# Minibinder edits against an Alkanindiges antirepressor C-terminal domain protein

The target is the antirepressor protein C-terminal domain-containing protein from Alkanindiges, possibly a single domain of it.

Target sequence: MSSLPNGDYYRQLTLFQQEKQALIDRSICLTEAAKYFGIAPKAFIQQLHGLKLIYKPAKHWLGYQDKLNAGLLVQRPVEFTHSNGETGFRSQVLITPKGMRWLHRYLMPSMA

Starting binder: LEELIRKALEAFEAGKSIDDVFVDLLRGFRTMMGGFGGSSSDDDDDDDDDDENYNPEQAREARRFFDRIMEVIEELEARS

Structure prediction before any mutation:
């Protein structure tokens, strides 16, 4: 068994990144999730905001930290190009499979 | 949709997790419906471009199928 923390440390970091990427691959953006629920995207997003899942500090919706920690949401980096040609990154919030099942129970869209 | 559910149940019996079965069902449904508008990028979610792409008839059909998928998933959770 390894007695050195450095070797286990690097392997743990790699597994963590692989698990996060797999979760992102299985997660759904907000507008696609709205289509599954049959709700107009703006109305769906407002419902998520009212449930305190997401908030908009600037131009893009982000997940609250406690909801990210609970595994209901995940954020991925999205690359963009600044007007001066430099590469920048922003976060995109996604709904995990756990989050989709959680929302189905809470939204209860029983009446059209 | 029934064929997708049948295949997903076979995968569940083969040992797939409920979350993986759920994702497989959603992806298969998305493919059956010809995708939800193709590219699915979410660049600007501020303006009315999302409203212009919203089709109420398609949304009602999607909601009906999504509820069916969730019914199946809940049944599997109860059995496991």
């Amino acid at each position: 068994m390894s007695s050195l923390p450095n070797g286990d440390y690097y392997r743990q970091l790699t597994l963590f990144q692989q698990e996060k990427q797999a979760l992102i691959d299985r997660s759904i953006c907000l507008t696609e999730a709205a289509k599954y629920f049959g709700i107009a995207p703006k109305a769906f997003i407002q419902q998520l905001h009212g449930l305190k899942l997401i908030y908009k500090p600037a131009k893009h919706w982000l997940g609250y930290q406690d909801k990210l920690n609970a595994g209901l949401l995940v954020q991925r980096p999205v690359e963009f190009t600044h007007s001066n040609g430099e590469t920048g990154f922003r976060s995109q919030v996604l709904i995990t499979p756990k989050g989709m099942r959680w929302l189905h129970r809470y939204l209860m869209p029983s009446m059209a | 949709l029934e064929e997708l559910i049948r295949k997903a149940l076979e995968a569940f019996e083969a040992g797939k997790s409920i979350d993986d079965v759920f994702v497989d069902l959603l992806r298969g449904f998305r493919t059956m419906m010809g995708g939800f508008g193709g590219s699915s990028s979410d660049d600007d979610d501020d303006d009315d471009d999302d409203d212009e792409n919203y089709n109420p008839e398609q949304a009602r059909e999607a909601r009906r199928f999504f509820d069916r998928i969730m019914e199946v998933i809940e049944e599997l959770e109860a059995r496991s």

All structures and outcomes here are computed from models of the interface rather than measured.

## Round 1: Glu3Ala, Ile18Ala, Arg30Tyr

These edits are predicted to be neutral and are not kept. In helix 2, Tyr30 trades a salt bridge with target Glu32 for packing on target Tyr36, which binder Phe29 stops contacting. Positions 3 and 18 make little or no contact.

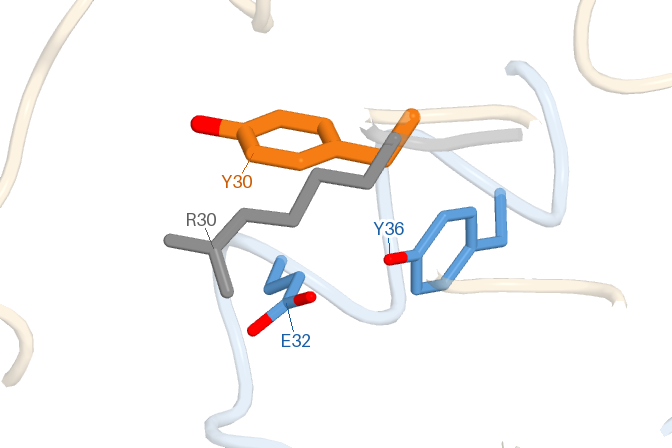
Arg30Tyr near target Glu32 and Tyr36, with the old side chain gray, the new one orange and target residues blue. Dashes in these pictures mark polar contacts in a single prediction; some don't hold up in repeat predictions, and the text doesn't count them.

## Round 2: Asp19Glu, Asp50Ser

The pair is predicted to be beneficial and enters the working design. The longer Glu19, in helix 2, moves its salt bridge from target Arg101 to Arg26. In the loop, Ser50 packs on target Pro41 where aspartate had no steady contact. Either edit could account for the gain.

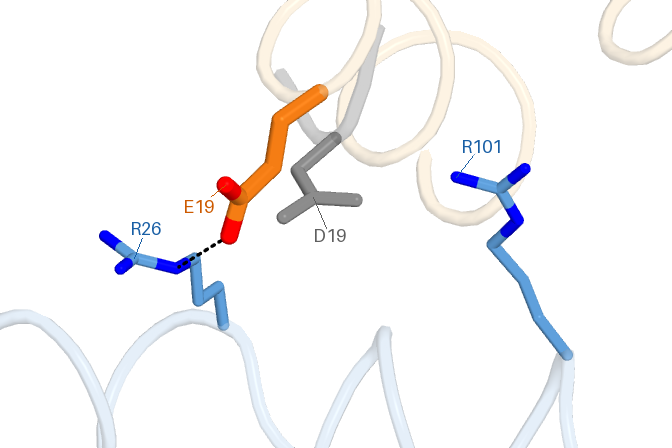
Asp19Glu with target Arg26 and Arg101.

## Round 3: Phe36Pro, Phe66Val

This variant is far inferior by the score and is discarded. Phe36, in helix 2, packs on target Glu32, Lys35 and Tyr36, whereas proline makes no steady contact. Phe66, in helix 3, spans target Tyr36, Phe37, Met100 and His104. Valine reaches only Tyr36, probably leaving this largely nonpolar patch underfilled.

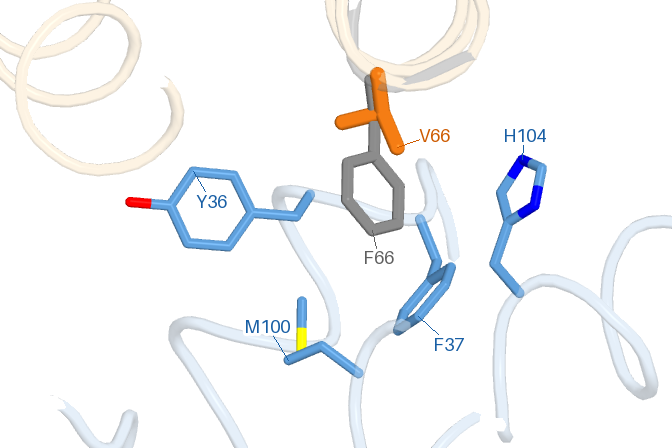
Phe66Val with target Tyr36, Phe37, Met100 and His104.

## Round 4: Phe22Tyr, Asp44Ser

The prediction is neutral, so the working design stands. Tyr22, in helix 2, still packs on target Pro97 and Arg101 and adds hydrogen bonds to their backbone, but loses target Met100. Loop position 44 only grazes the target with either side chain.

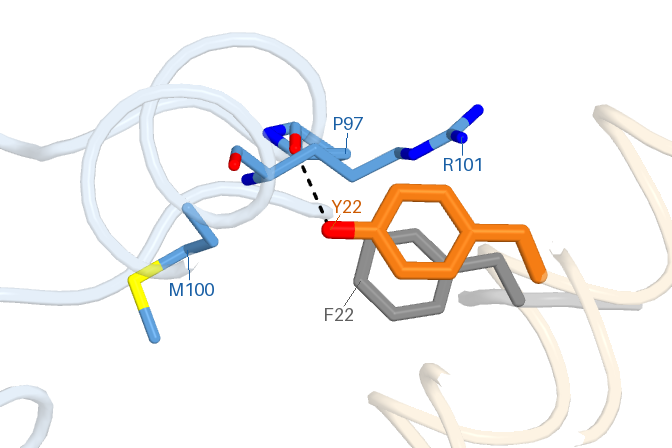
Phe22Tyr with target Pro97, Met100 and Arg101.

## Round 5: Phe36Ala, Arg63Lys, Phe66Val

Predicted to be deleterious, this set is dropped. Ala36 loses the phenylalanine's packing, and Val66 again reaches only target Tyr36. In helix 3, Lys63 packs on target Phe37 and Gly38 but lacks arginine's hydrogen bond to the Phe37 backbone.

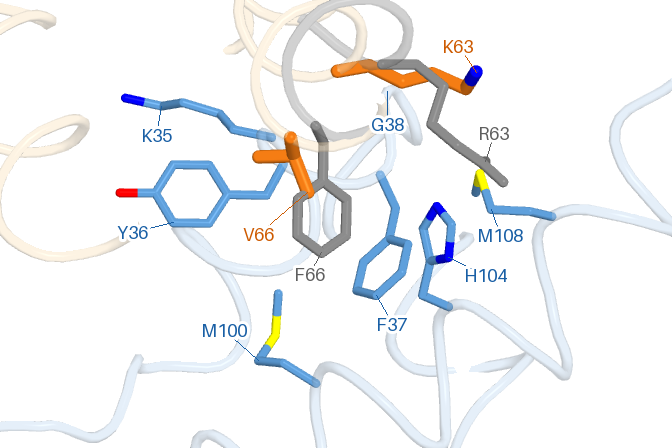
Arg63Lys and Phe66Val with target Tyr36, Phe37, Gly38 and neighbors.

## Round 6: Phe22His, Ala62Met

The score places this pair below the working design. His22 retains target Pro97 and Arg101 but loses Met100, as the tolerated tyrosine did, so that loss alone is an unlikely explanation. Histidine's smaller, more polar ring may pack less well. Met62, in helix 3, turns a glancing contact into packing on target Lys35.

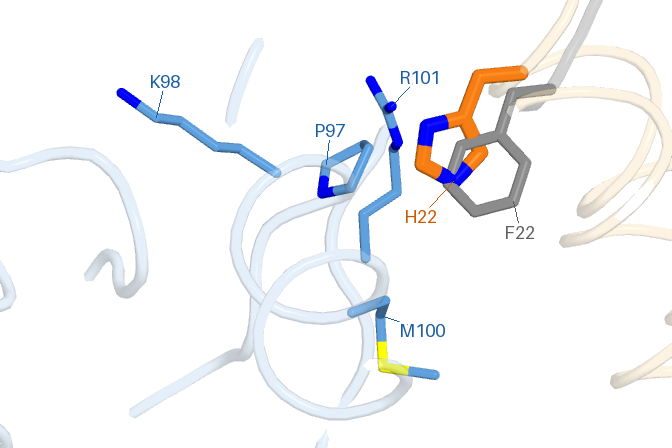
Phe22His with target Pro97, Lys98, Met100 and Arg101.

## Round 7: Arg63Ala, Asp67Ala

These edits are predicted to be deleterious and are not retained. Ala63 only brushes target Phe37, and Ala67 cannot form aspartate's hydrogen bond to target His104. Binder Leu26 and Phe36 also lose target Tyr36, suggesting effects beyond helix 3.

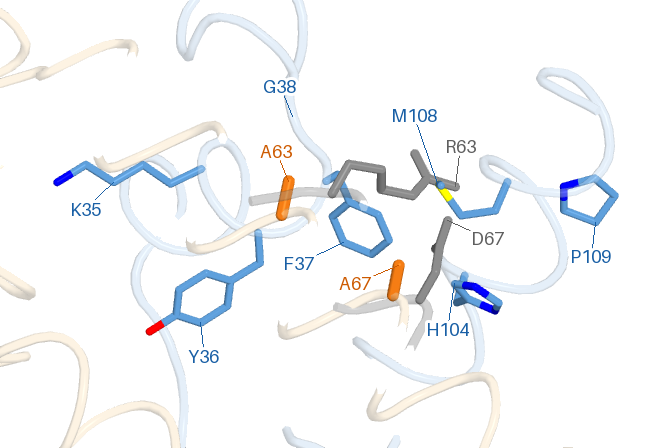
Arg63Ala and Asp67Ala near target Phe37 and His104.

## Round 8: Asp51Tyr, Ile73Tyr

The score is essentially unchanged, and neither edit is kept. In the loop, Tyr51 exchanges packing and a hydrogen bond with target Lys42 for packing on Pro41. In helix 3, Tyr73 packs on and hydrogen bonds to target Arg101, which isoleucine only skims. That arginine switches salt bridges from binder Glu77 to Glu19, and gains and losses may cancel.

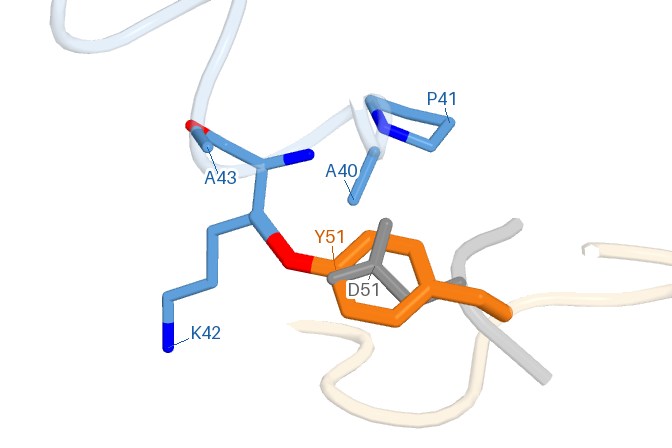
Asp51Tyr with target Ala40, Pro41, Lys42 and Ala43.

## Round 9: Asp67His, Glu77Asp

This pair is predicted to be neutral and is set aside. His67 gives up the hydrogen bond to target His104, which therefore seems dispensable here. Asp77, in helix 3, preserves the salt bridge to target Arg101, and binder Glu74 forms another.

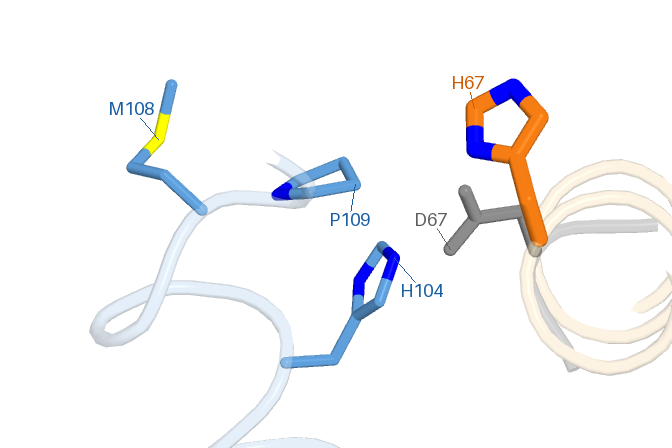
Asp67His with target His104, Met108 and Pro109.

## Round 10: Glu19Asp, Phe36Glu, Arg63Gln

The combination is inferior by the score and is dropped. Asp19 returns from target Arg26 to Arg101. Glu36 makes no steady contact, perhaps disfavored near the acidic target Glu32. Gln63 keeps the hydrogen bond to the target Phe37 backbone but packs on Gly38 and Met108 instead.

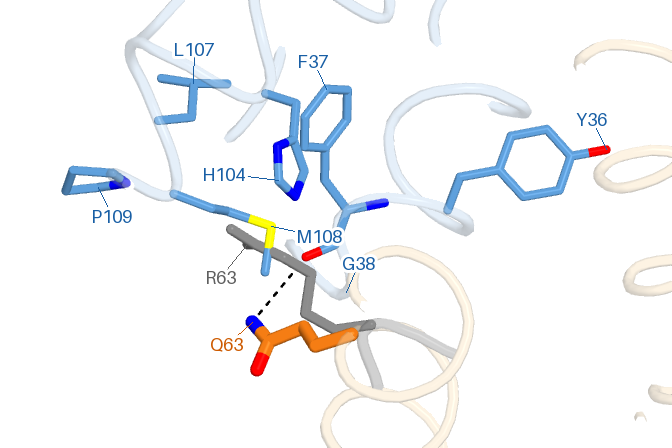
Arg63Gln near target Phe37, Gly38 and Met108.

## Round 11: Ser50Phe, Arg63Phe

The predicted effect is deleterious, leaving the working design unchanged. Phe50 packs on target Pro41 as serine does, but binder Asp48 and Asp51 lose target Lys42. Phe63 still packs on target Phe37, though its ring cannot donate the hydrogen bond to that backbone.

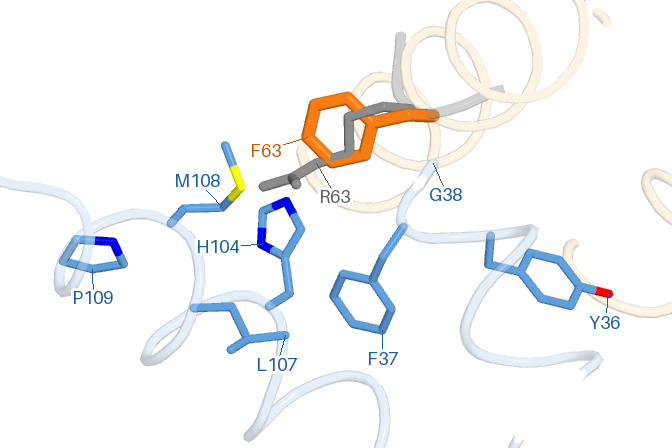
Arg63Phe near target Phe37, Gly38 and His104.

## Round 12: Asp43Met, Ala62Asp, Asp67Thr

This set scores as inferior and is discarded. Loop residue Met43 turns a marginal contact into packing on target Thr31 and Glu32, while binder Phe36 loses its packing. Asp62 remains peripheral, and Thr67 loses target His104. The contacts single out no cause.

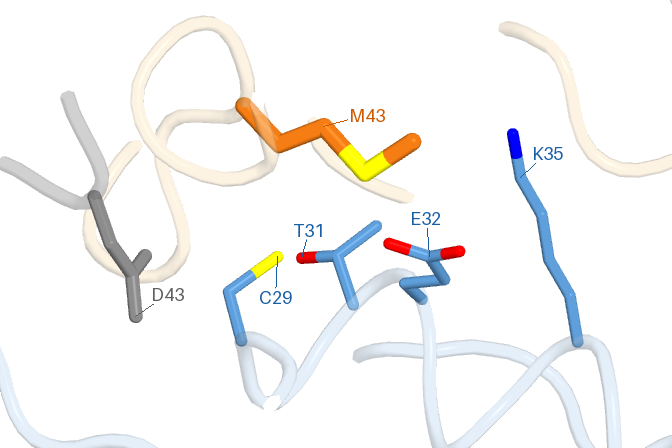
Asp43Met near target Thr31 and Glu32, with the old binder laid onto the new pose.

## Round 13: Arg63Ile, Asp67Ile, Ile73Glu

These edits are predicted to be strongly deleterious and are not kept. The model cannot place the binder reliably, so no new contacts can be read. Isoleucine side chains cannot make the former hydrogen bonds to target Phe37 and His104, and Glu73 adds charge to helix 3, but the cause remains uncertain.

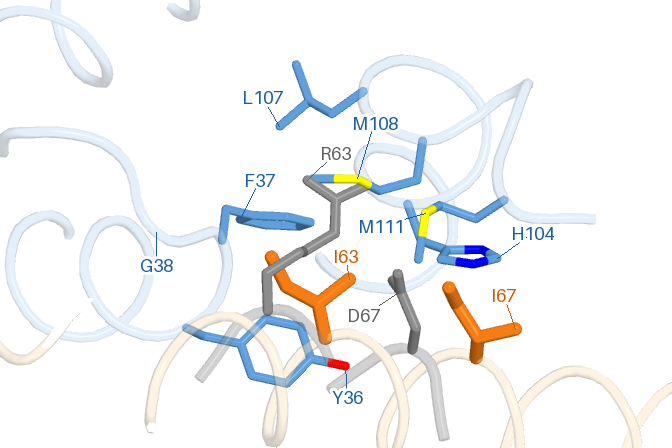
Arg63Ile and Asp67Ile near target Phe37 and His104.

## Round 14: Phe22Leu, Phe36Tyr

By the score, the working design remains superior. Leu22 keeps target Pro97 and Arg101 without Met100, and may cover the site less well than a large ring. Tyr36 of the binder retains only target Lys35, and binder Leu26 loses its backbone hydrogen bond to target Tyr36.

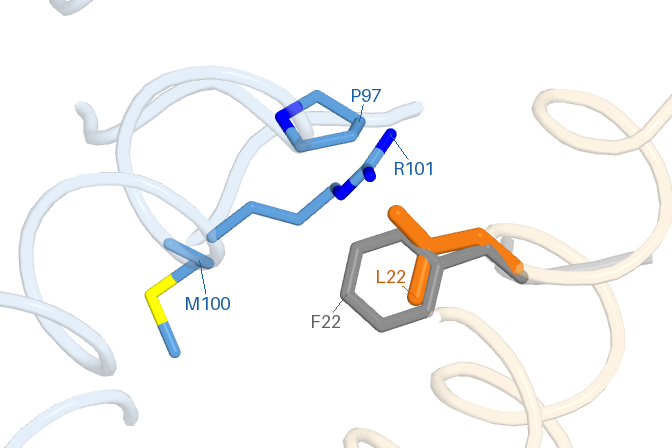
Phe22Leu with target Pro97, Met100 and Arg101.

## Round 15: Asp51Ile, Ala59Ile

The pair is far inferior by the score and is dropped. Asp51 contacts target Lys42, and Ala59, in helix 3, sits against target Gly38. Both isoleucines instead pack on target Lys35 in a shifted pose, and binder Leu26 loses target Tyr36. A branched side chain may be too bulky for the close approach to glycine.

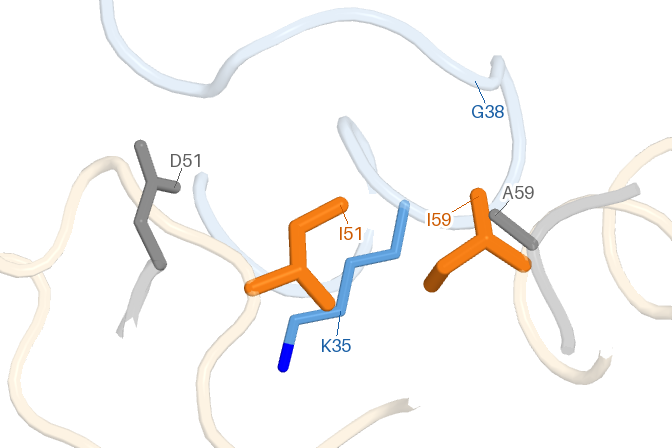
Asp51Ile and Ala59Ile with target Lys35 and Gly38, the old binder laid onto the new pose.

## Round 16: Asp51Glu, Tyr54Lys, Glu77Val

A deleterious effect is predicted, and the edits are not retained. Glu51 loses target Lys42, and loop residue Lys54 loses the tyrosine's packing on target Ile39 and Ala40. Val77 packs on target Arg101 but cannot pair with its charge.

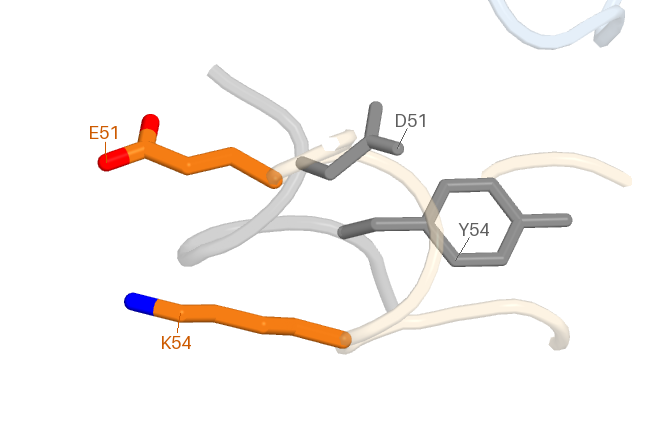
Asp51Glu and Tyr54Lys, with the old binder laid onto the new pose and no target residue close enough to draw.

## Round 17: Ser40His, Asp49Pro, Glu74Asp

This set is superior by the score and becomes the working design. Positions 49 and 74 previously lacked steady contacts. Now Pro49 packs on target Pro41, Lys42 and Ile45, possibly also stiffening the loop, and Asp74 in helix 3 forms salt bridges with target Arg101 and Arg105. Loop position 40 stays unengaged. The pose shifts, and binder Met33 replaces Phe36 against target Lys35 and Tyr36. No edit can be credited alone.

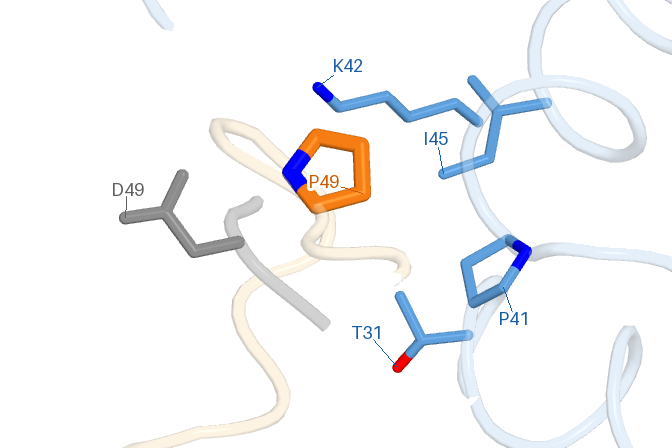
Asp49Pro with target Thr31, Pro41, Lys42 and Ile45.

## Round 18: Tyr54Trp, Arg63Ile

Both edits are dropped, as together they are predicted to be deleterious. Trp54 keeps target Ile39 and Ala40 and adds Pro41. Ile63 packs on target Gly38 and Met108, losing Phe37 and its backbone hydrogen bond. Binder Phe36 returns to target Lys35, while Met33 and Asp44 disengage from it.

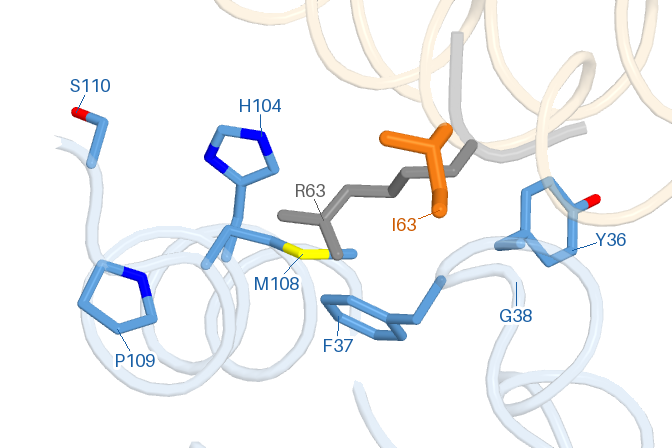
Arg63Ile near target Phe37, Gly38 and Met108.

## Round 19: Phe66Val, Asp74Trp

The variant is inferior by the score and is not kept. Val66 once more contacts only target Tyr36. Trp74 makes no steady contact, forfeiting the salt bridges to target Arg101 and Arg105. Lost packing and lost charge pairing probably both contribute.

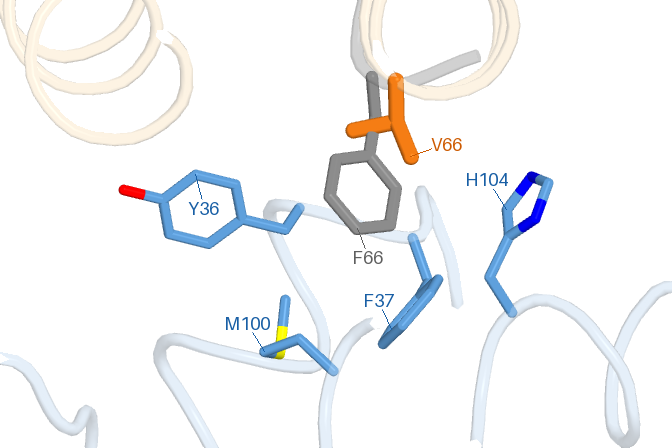
Phe66Val with target Tyr36, Phe37, Met100 and His104.

## Final design

The best design comes from round 17 and carries Asp19Glu, Ser40His, Asp49Pro, Asp50Ser and Glu74Asp. It is far superior to the start by the score, with a confidently predicted interface.

Final binder: LEELIRKALEAFEAGKSIEDVFVDLLRGFRTMMGGFGGSHSDDDDDDDPSDENYNPEQAREARRFFDRIMEVIDELEARS

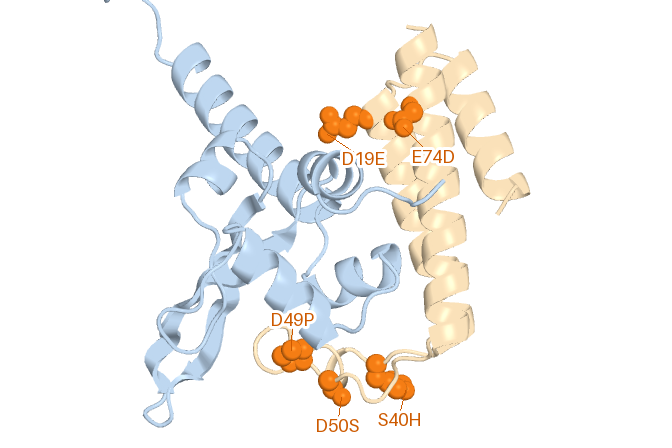
The final complex, with the target pale blue, the binder pale orange and side chains that differ from the start as orange spheres.

## What the predictions favor

The predictions favor a nonpolar center: binder Phe66 across target Tyr36, Phe37, Met100 and His104, Leu26, Phe29 and Met33 on target Tyr36, and phenylalanine or tyrosine at position 22 against target Pro97 and Arg101. They favor arginine at 63, which packs on target Phe37 and hydrogen bonds to its backbone, and a small residue at 59 against target Gly38.

Around this center, acidic side chains meet the target's arginines: binder Glu19 and Asp20 at Arg26, and Asp74 and Glu77 at Arg101 and Arg105. The binder's loop covers target Ile39 to Ile45 through Pro49, Asp51 and Tyr54, while its Asp46 and Asp47 hydrogen bond around target Thr31 and Trp61.

The models argue against shrinking Phe66, replacing Arg63, enlarging Ala59 or removing the charge at 74 or 77. Every replacement of Phe36 also comes in an inferior variant, although it makes no steady contact in the final pose. Because edits always come in combination, these preferences are inferences rather than isolated effects.